# Antibody variants against a DUF2288 domain-containing protein

The antibody Fv studied here covers a patch of helices and loops on a DUF2288 domain-containing protein from Cyanobacteriota. This surface mixes acidic and amide side chains with leucines, prolines and aromatic rings. All structures and binding effects below are computed, so however reasonable they look, they remain unmeasured predictions.

Target sequence: MSDFKAQLKEQLAEVDWKDLIPHAQRDALIIVHPQLDLIEVGCAIALDDTFLVQNWISEQLIKKPSSEELSNWNEEPEIKFKTLIVQPFVIASVIPSI

Starting design: VH: QVQLQESGPGLVKPSETLSLTCTVSGFPVGFRFWHWVRQAPGKGLEWLGVIQPSGTTNYNTPFTSRLTISVDTSKNQFSLKLSSVTAADTAVYYCARNESLALDHWGQGTLVTVSS VL: EIVLTQSPDFQSVTPKEKVTITCRASQSVDKYLHWYQQKPDQSPKLLIKHATTLESGIPSRFSGSGSGTDFTLTINSLEAEDAATYYCQQTYYYPDTFGQGTKLEIK

The two are predicted to dock like this:
């Protein structure tokens, strides 16, 4: 657990929406609500913790991007995301603007 | 039907620890997020903090050093401890369930008075 | 921290009239803005979640609108039982925050 969590922390990156578009197009992008810890979510997905993952899905805290979100993000050139790769998925959450 | 009920002492002396328990019926406490919110007499709602199924907690900034929220799944309860209380902590305390990011079920509230 | 500012703080209203309450966020909360009603000596009750979605069991005279930073709660044809204090809440970023409240009274 701790070695794997540290491995995910090294992969944590800040990206623009355009860097996420290819993953959305292949239906592999998962949007994580900003109140969740992205590392914690990545760990749960990678370790197949179906209890936590199913709970977050039922709460709409993790989801695929909606058509409205995709449209809005295409028009927001300054929007930033923190992201992790959890094969075959990419998980991401919006970073708040200051 | 989901019901939440706060319990605990209604009077706490200054500098002591305020301790409350929320008993949840009709829903397992190991699911969803669980919140504490308070309201001083005649004032608005103040968010205190939350506990997630993972055990992760988040507390409102003024309370980070004094507040502990915990869950007891065997009793289907979650709890609040607020240390070093003063008269400013006198309030009605509510427990609440998070459903899809909104607080859909609230306890009836319990008044806690901090006084000598 | 995201500050929510409601307007007005207080309004005395006539039954059957339309009432509008606004909530402005200091930065975008997307659609993660919720509305609560609190009657005297009662717990808050969820009215609207995610800016626009009416909670089950809430009368259709209540509606919500807005996204981002500017949000509105509307009561079409006010009833006497709607006299209460109304709060907005954001749940986009921690800490969760509430607006200061809007008290409605019946004339």
């Amino acid at each position: 657990m701790s070695d794997f969590k540290a491995q995910l922390k090294e992969q944590l990156a800040e990206v623009d929406w355009k860097d996420l578009i290819p993953h959305a197009q292949r239906d592999a992008l998962i949007i994580v609500h900003p109140q969740l810890d992205l590392i914690e979510v990545g760990c749960a997905i990678a370790l197949d913790d179906t209890f936590l993952v199913q709970n977050w899905i039922s709460e709409q805290l993790i989801k695929k991007p909606s058509s409205e979100e995709l449209s809005n993000w295409n028009e927001e050139p300054e929007i930033k995301f923190k992201t992790l790769i959890v094969q075959p998925f990419v998980i991401a959450s919006v970073i708040p603007s200051i | 039907q989901v019901q939440l009920q706060e319990s605990g002492p209604g009077l706490v002396k200054p500098s002591e620890t305020l301790s409350l328990t929320c008993t949840v019926s009709g829903f397992p406490v190991g699911f969803r997020f669980w919140h504490w919110v308070r309201q001083a007499p005649g004032k608005g709602l103040e968010w205190l903090g939350v506990i997630q199924p993972s055990g992760t907690t988040n507390y409102n900034t003024p309370f980070t050093s004094r507040l502990t929220i915990s869950v007891d799944t065997s009793k289907n309860q979650f709890s609040l401890k607020l240390s070093s209380v003063t008269a400013a902590d006198t309030a009605v305390y509510y427990c609440a369930r998070n459903e899809s990011l909104a607080l859909d079920h609230w306890g009836q509230g319990t008044l806690v008075t901090v006084s000598s | 921290e995201i500050v929510l500012t409601q307007s007005p703080d207080f309004q005395s209203v006539t039954p059957k009239e339309k009432v509008t309450i606004t909530c402005r966020a200091s930065q975008s909360v997307d659609k993660y803005l919720h509305w609560y009603q609190q009657k005297p000596d009662q717990s808050p009750k969820l009215l609207i979640k995610h800016a626009t979605t009416l909670e089950s069991g809430i009368p259709s005279r209540f509606s919500g609108s807005g996204s981002g930073t500017d949000f509105t709660l509307t009561i079409n044809s006010l009833e006497a039982e709607d006299a209460a204090t109304y709060y907005c809440q954001q749940t986009y970023y921690y800490p969760d925050t509430f607006g200061q409240g809007t008290k409605l009274e019946i004339k």

The prefixes H: and L: mark the binder's heavy and light chains, while unprefixed residues, such as H33 or L61, belong to the target. Numbering is sequential along each chain. Each variant is built on and compared with the working design, the best one so far.

## H:F31D

H:F31, in CDR-H1, rests against F51 on a target helix. What happens when aspartate replaces its ring?

The calculation strongly favors this variant, which becomes the working design. H:D31 still meets F51 and adds a backbone hydrogen bond to N55, while H:F33 loses contact with L36. The smaller side chain may let the loop's backbone settle better against the helix.

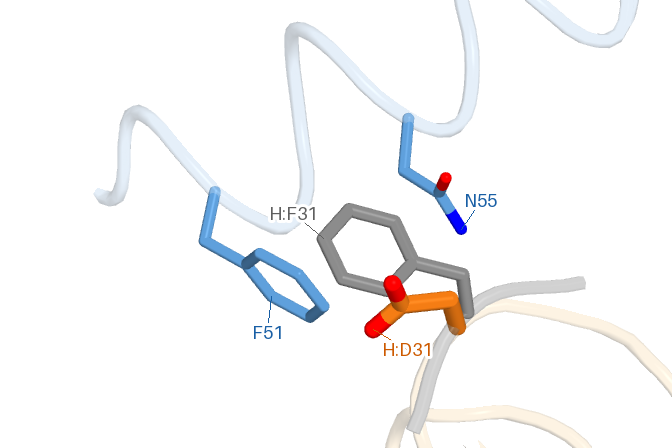
H:F31D beside F51 and N55, with the old side chain in gray, the new one in orange and target residues in blue. Each close-up shows one of several predicted models, with close polar atoms joined by dashes; a bond that most other predictions lack is treated as absent in the text.

## H:L101I and L:T91N

H:L101 in CDR-H3 lies against H33 and L61, and L:T91 in CDR-L3 forms backbone hydrogen bonds to H33 and Q35. How do isoleucine and asparagine fare here?

The pair is disfavored and set aside. L:N91 keeps both bonds, but H:I101 only grazes H33, E59, Q60 and L61. Isoleucine branches nearer the backbone and may fit less snugly, though neither substitution is tested alone.

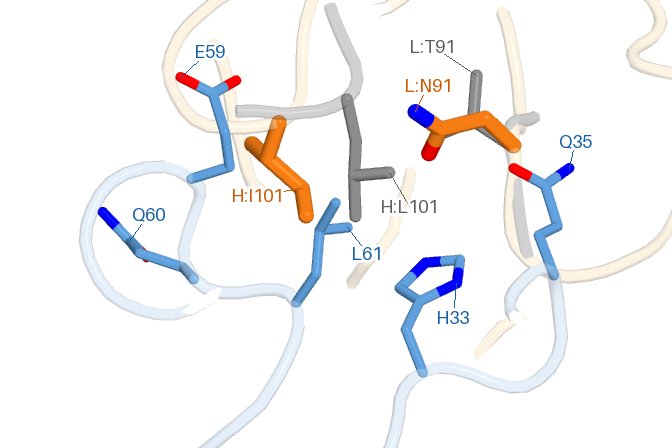
H:L101I and L:T91N with H33, Q35, E59, Q60 and L61.

## L:Q27H and L:Y93F

L:Q27 in CDR-L1 brushes P96 and S97, while L:Y93 in CDR-L3 sits against P34 and P96. What follows from introducing histidine and removing the tyrosine's hydroxyl?

This variant is favored by the calculation, and both substitutions enter the working design. L:H27 lightly touches S97 and I98, and L:F93 keeps both proline contacts. Phenylalanine may suit these nonpolar rings, but the contacts do not show which substitution helps.

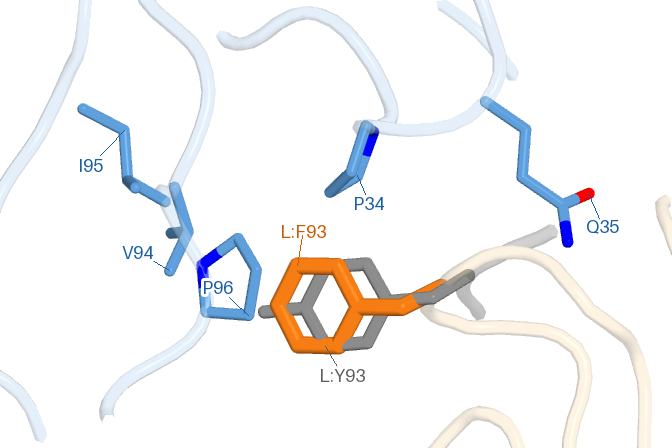
L:Y93F with P34, Q35, V94, I95 and P96.

## H:R32Y

H:R32 in CDR-H1 lies along E59 and forms a salt bridge with it. Can tyrosine take its place?

The calculation disfavors the exchange, so arginine stays. H:Y32 makes no lasting target contact. The likely cost is the loss of a long, positively charged partner for E59.

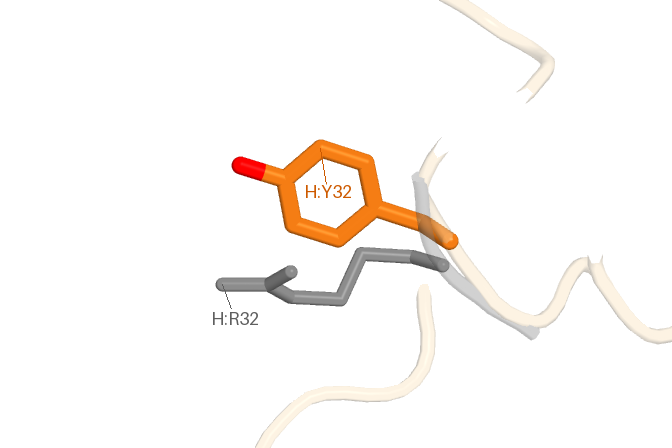
H:R32Y, with the old binder laid onto the new pose and no target residue near enough to draw.

## L:Y94F

L:Y94 in CDR-L3 leans on Q35. Does its hydroxyl matter?

The calculation is essentially indifferent, and the working design keeps tyrosine. L:F94 still meets Q35, suggesting that the ring supplies this contact. Elsewhere, H:F33 regains L36 and H:Q52 loses its hydrogen bond to the Q35 backbone.

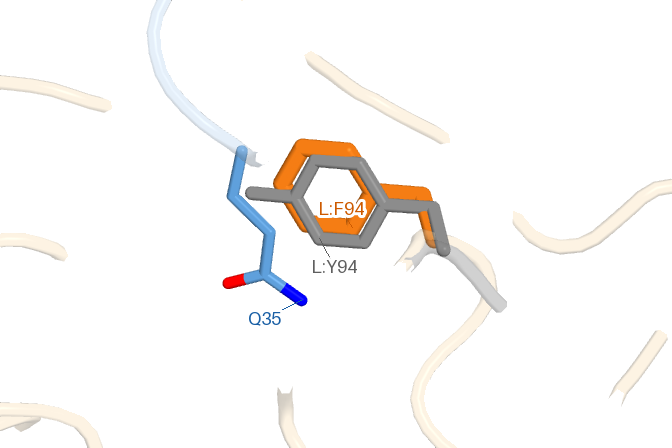
L:Y94F beside Q35.

## L:D96Y

L:D96 in CDR-L3 hydrogen-bonds to Q35. What does a large aromatic side chain do here?

It is strongly disfavored, and aspartate is retained. The variant cannot be placed reliably on the target, so its contacts are unknown. Tyrosine may both remove the hydrogen bond and crowd the site.

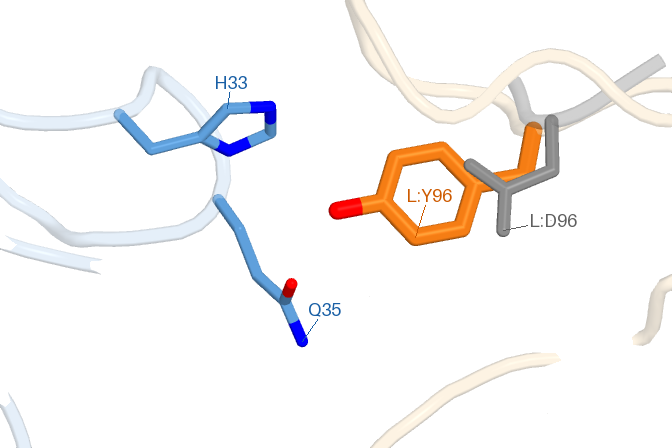
L:D96Y with H33 and Q35.

## H:S54N and L:Y92L

In the working design, H:S54 in CDR-H2 just reaches E40, and L:Y92 in CDR-L3 rests on P34. How do asparagine and leucine compare?

Neither favored nor disfavored, the pair is not carried forward. H:N54 remains marginal at E40, L:L92 maintains the P34 contact, and H:F33 picks up L36. A nonaromatic hydrophobic side chain seems able to cover the proline too.

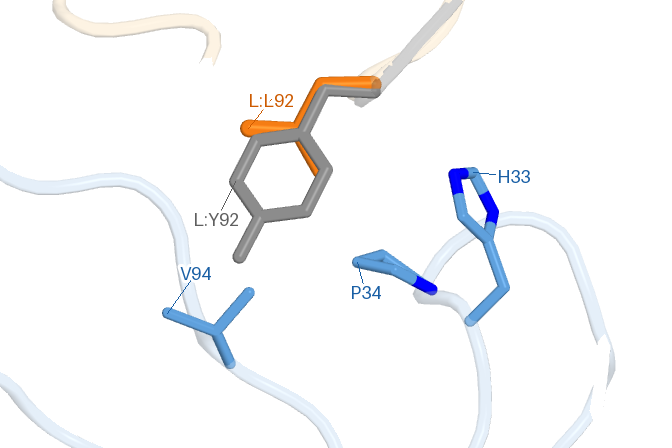
L:Y92L with H33, P34 and V94.

## H:T56V and L:D96N

H:T56 in CDR-H2 skims E40, while L:D96 holds its hydrogen bond to Q35. What if both keep their size but change their chemistry?

The calculation strongly disfavors this variant, and the working design stands. H:V56 has no stable target contact and L:N96 scarcely reaches Q35, although L:H27 gains contact with I98 and L:Y92 with H33. Asparagine may be a poorer acceptor for the Q35 amide, which fits the L:D96Y result, but losing the threonine hydroxyl could also contribute.

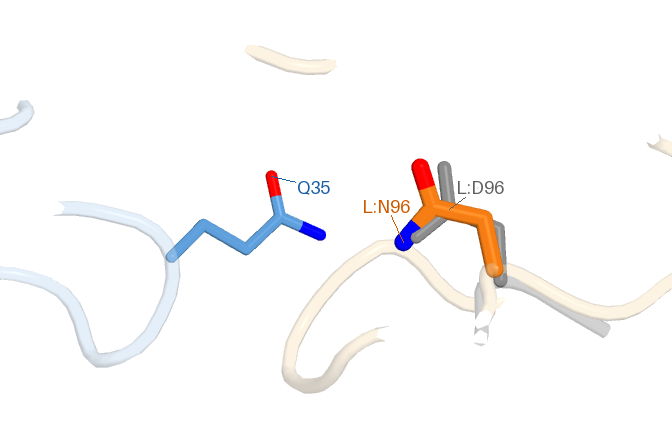
L:D96N beside Q35.

## L:F93L and L:Y94F

L:F93 spans P34 and P96, and its neighbor L:Y94 lies against Q35. How does CDR-L3 respond to leucine and phenylalanine?

The result is about level, so neither is adopted. L:L93 keeps P96 but loses P34, and L:F94 stays on Q35. New contacts of L:H27 with I98 and L:Y92 with P96 may offset the losses, which include the H:Q52 bond to Q35.

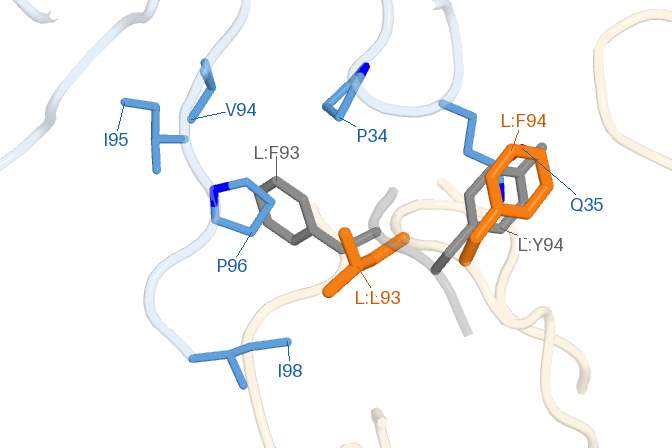
L:F93L and L:Y94F with P34, Q35, V94, I95, P96 and I98.

## H:S100I and L:S28G

H:S100 in CDR-H3 sits loosely by S58, E59 and Q60, while L:S28 in CDR-L1 has no consistent target partner. What comes of enlarging one serine and trimming the other?

The calculation shows no clear preference, and both serines remain. H:I100 nestles against E59 and Q60 and forms a backbone hydrogen bond to E59, while L:G28 stays unengaged. H:Q52 loses its bond to Q35, so gains and losses may cancel.

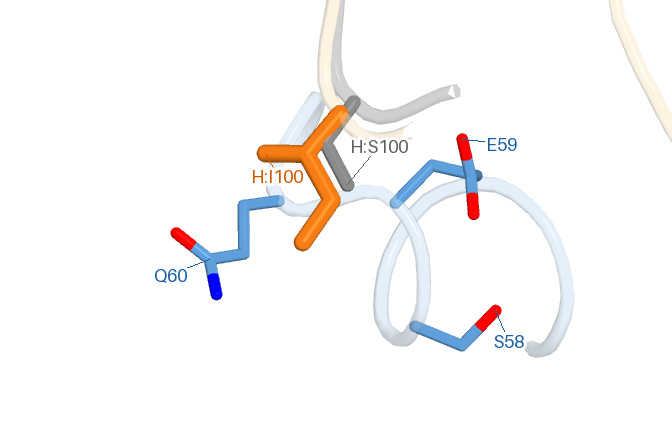
H:S100I with S58, E59 and Q60.

## H:F33Y and H:S100F

H:F33 in CDR-H1 presses against L61, and H:S100 has only glancing contact with S58, E59 and Q60. What do an added hydroxyl and an added ring bring?

Together they are strongly disfavored, and both are dropped. The binder shifts, with H:F100 against N55, E59 and L61, and H:Y33 merely brushing Q35, L36 and D37. L:D30 gains a salt bridge to K63, L:Y32 a hydrogen bond to the Q60 backbone, and L:H27 a contact with I98. However, H:D31 loses its bond to N55 and H:R32 its hold on E59. The extra bulk probably displaces CDR-H1, though either substitution could be responsible.

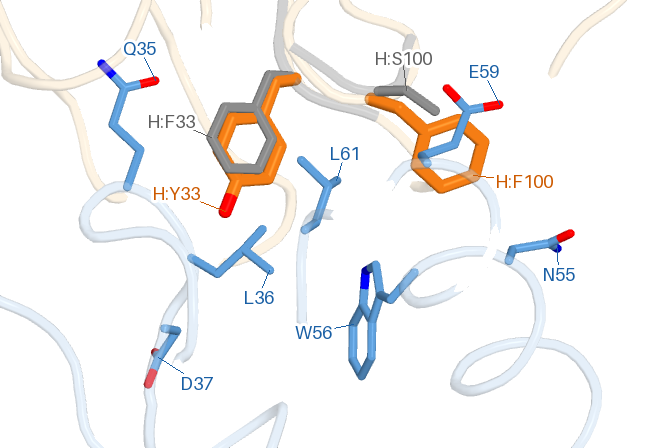
H:F33Y and H:S100F with Q35, L36, D37, N55, W56, E59 and L61, the old binder laid onto the new pose.

## L:Y32I and L:Y94N

L:Y32 in CDR-L1 lies against H33, and L:Y94 against Q35. Can smaller side chains stand in for these rings?

The variant is disfavored by a wide margin, so both tyrosines stay. In a shifted pose, L:I32 has no steady partner, while L:N94 contacts P34 and hydrogen-bonds to its backbone. The bonds from H:D31 to N55 and L:T91 to Q35 disappear, L:Y92 trades P34 for a hydrogen bond to E69, and L:D30 approaches the like-charged E68. One or both rings likely help seat the binder on this target loop.

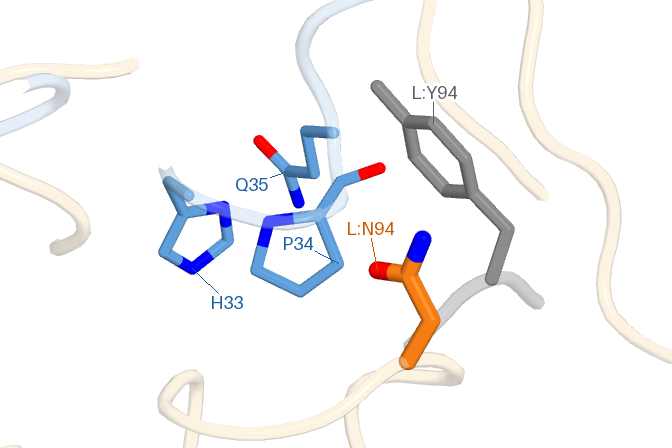
L:Y94N with H33, P34 and Q35.

## L:F93L

L:F93 touches both P34 and P96. What does leucine do here on its own?

It comes out about even, and phenylalanine is kept. L:L93 meets P96 and I98, L:H27 also reaches I98, and H:Q52 loses its bond to Q35. This position appears to accept a hydrophobic side chain with or without a ring.

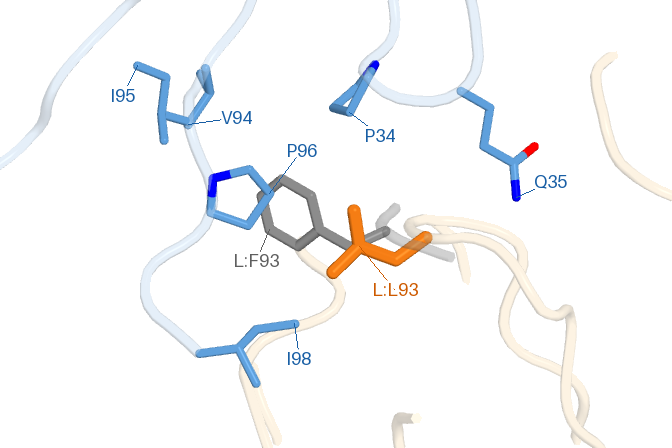
L:F93L with P34, Q35, V94, I95, P96 and I98.

## H:R32N

H:R32 pairs with E59 through both charge and close contact. How does a short, neutral amide compare?

Asparagine is disfavored by the calculation, leaving the working design unchanged. H:N32 finds no lasting partner, and H:D31 loses its bond to N55. Since tyrosine also falls short, arginine's charge and reach are probably what count.

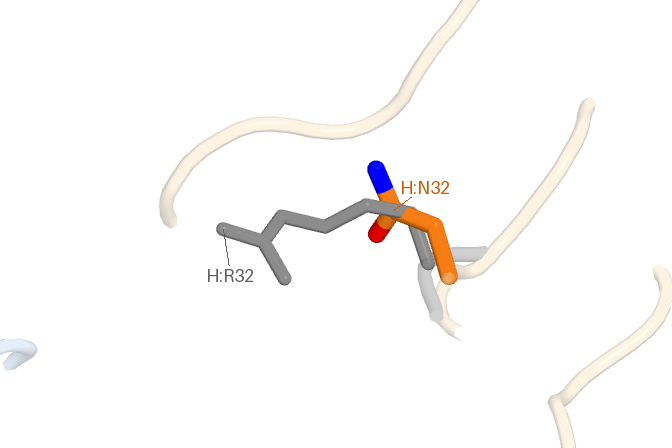
H:R32N, with the old binder overlaid on the new pose and no target residue within drawing range.

## H:N98A and L:H27Q

H:N98 in CDR-H3 grazes E59, and L:H27 lightly touches S97 and I98. What happens with alanine at the first position and the original glutamine at the second?

The calculation favors the pair, which joins the working design. H:A98 still only grazes E59, whereas L:Q27 rests on S97 and hydrogen-bonds to its backbone. H:S100 gains a hydrogen bond to the E59 backbone, and L:Y92 meets H33. Alanine may let CDR-H3 settle while glutamine secures the edge, but their contributions cannot be separated.

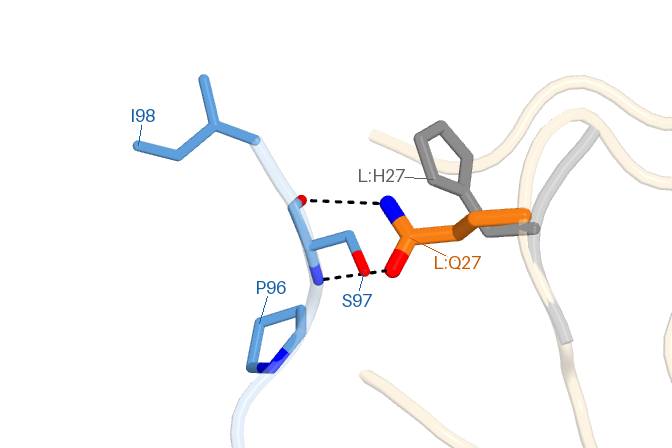
L:H27Q with P96, S97 and I98.

## H:Q52Y and H:S100K

H:Q52 in CDR-H2 hydrogen-bonds to the Q35 backbone, and H:S100 now bonds to E59 through both backbone and side chain. How do tyrosine and lysine fare?

This combination is disfavored and left behind. H:Y52 preserves the Q35 bond, and H:F33 gains L36. H:K100 lies along E59 and Q60 and keeps its backbone bond, but it neither replaces the serine hydroxyl's bond nor forms a salt bridge. That loss may explain the result, as may the added bulk at either position.

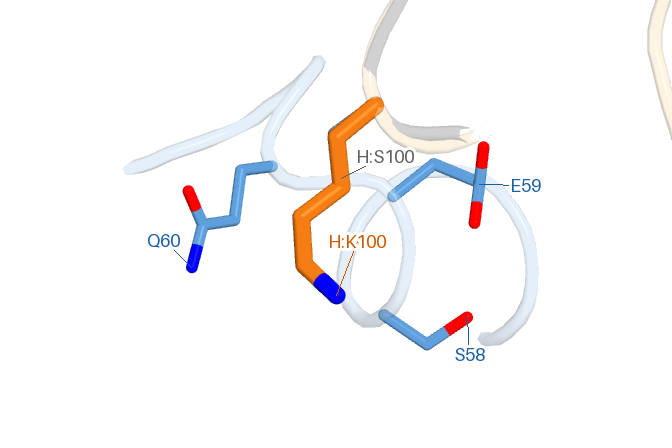
H:S100K with S58, E59 and Q60.

## The resulting design

The best design overall differs from the start by H:F31D, H:N98A and L:Y93F. The calculation strongly favors it over the starting design, and its interface is predicted with confidence.

Final design: VH: QVQLQESGPGLVKPSETLSLTCTVSGFPVGDRFWHWVRQAPGKGLEWLGVIQPSGTTNYNTPFTSRLTISVDTSKNQFSLKLSSVTAADTAVYYCARAESLALDHWGQGTLVTVSS VL: EIVLTQSPDFQSVTPKEKVTITCRASQSVDKYLHWYQQKPDQSPKLLIKHATTLESGIPSRFSGSGSGTDFTLTINSLEAEDAATYYCQQTYFYPDTFGQGTKLEIK

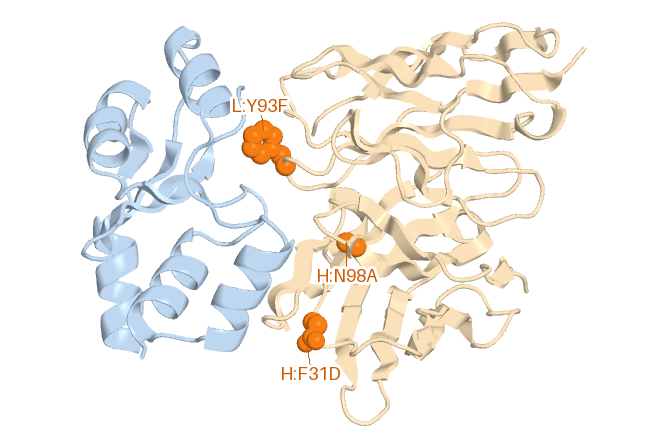
The whole final complex, with the target pale blue, the binder pale orange and the side chains that differ from the start as orange spheres.

## What this target wants from a binder

Along the target's helical surface, the predictions favor aspartate over phenylalanine at H:31, where the backbone bonds to N55, and a long, positive side chain at H:32 for E59. Evidence from paired substitutions also supports hydrophobic H:F33 and H:L101 against L61, and a small residue at H:98.

On the loop from H33 to Q35, the predictions favor aspartate at L:96 as a hydrogen-bond partner for Q35, probably helped by aromatic rings at L:32 and L:94. Phenylalanine and leucine do about equally well at L:93 near P96. Leucine at L:92 and isoleucine at H:100 are tolerated in the pairs tested.

The predictions argue against removing the charge at H:32, placing a bulky ring at L:96, or changing side-chain size in ways that shift the pose. Added contacts alone are a poor guide to predicted binding, especially when they cost the polar links to Q35, N55 and E59.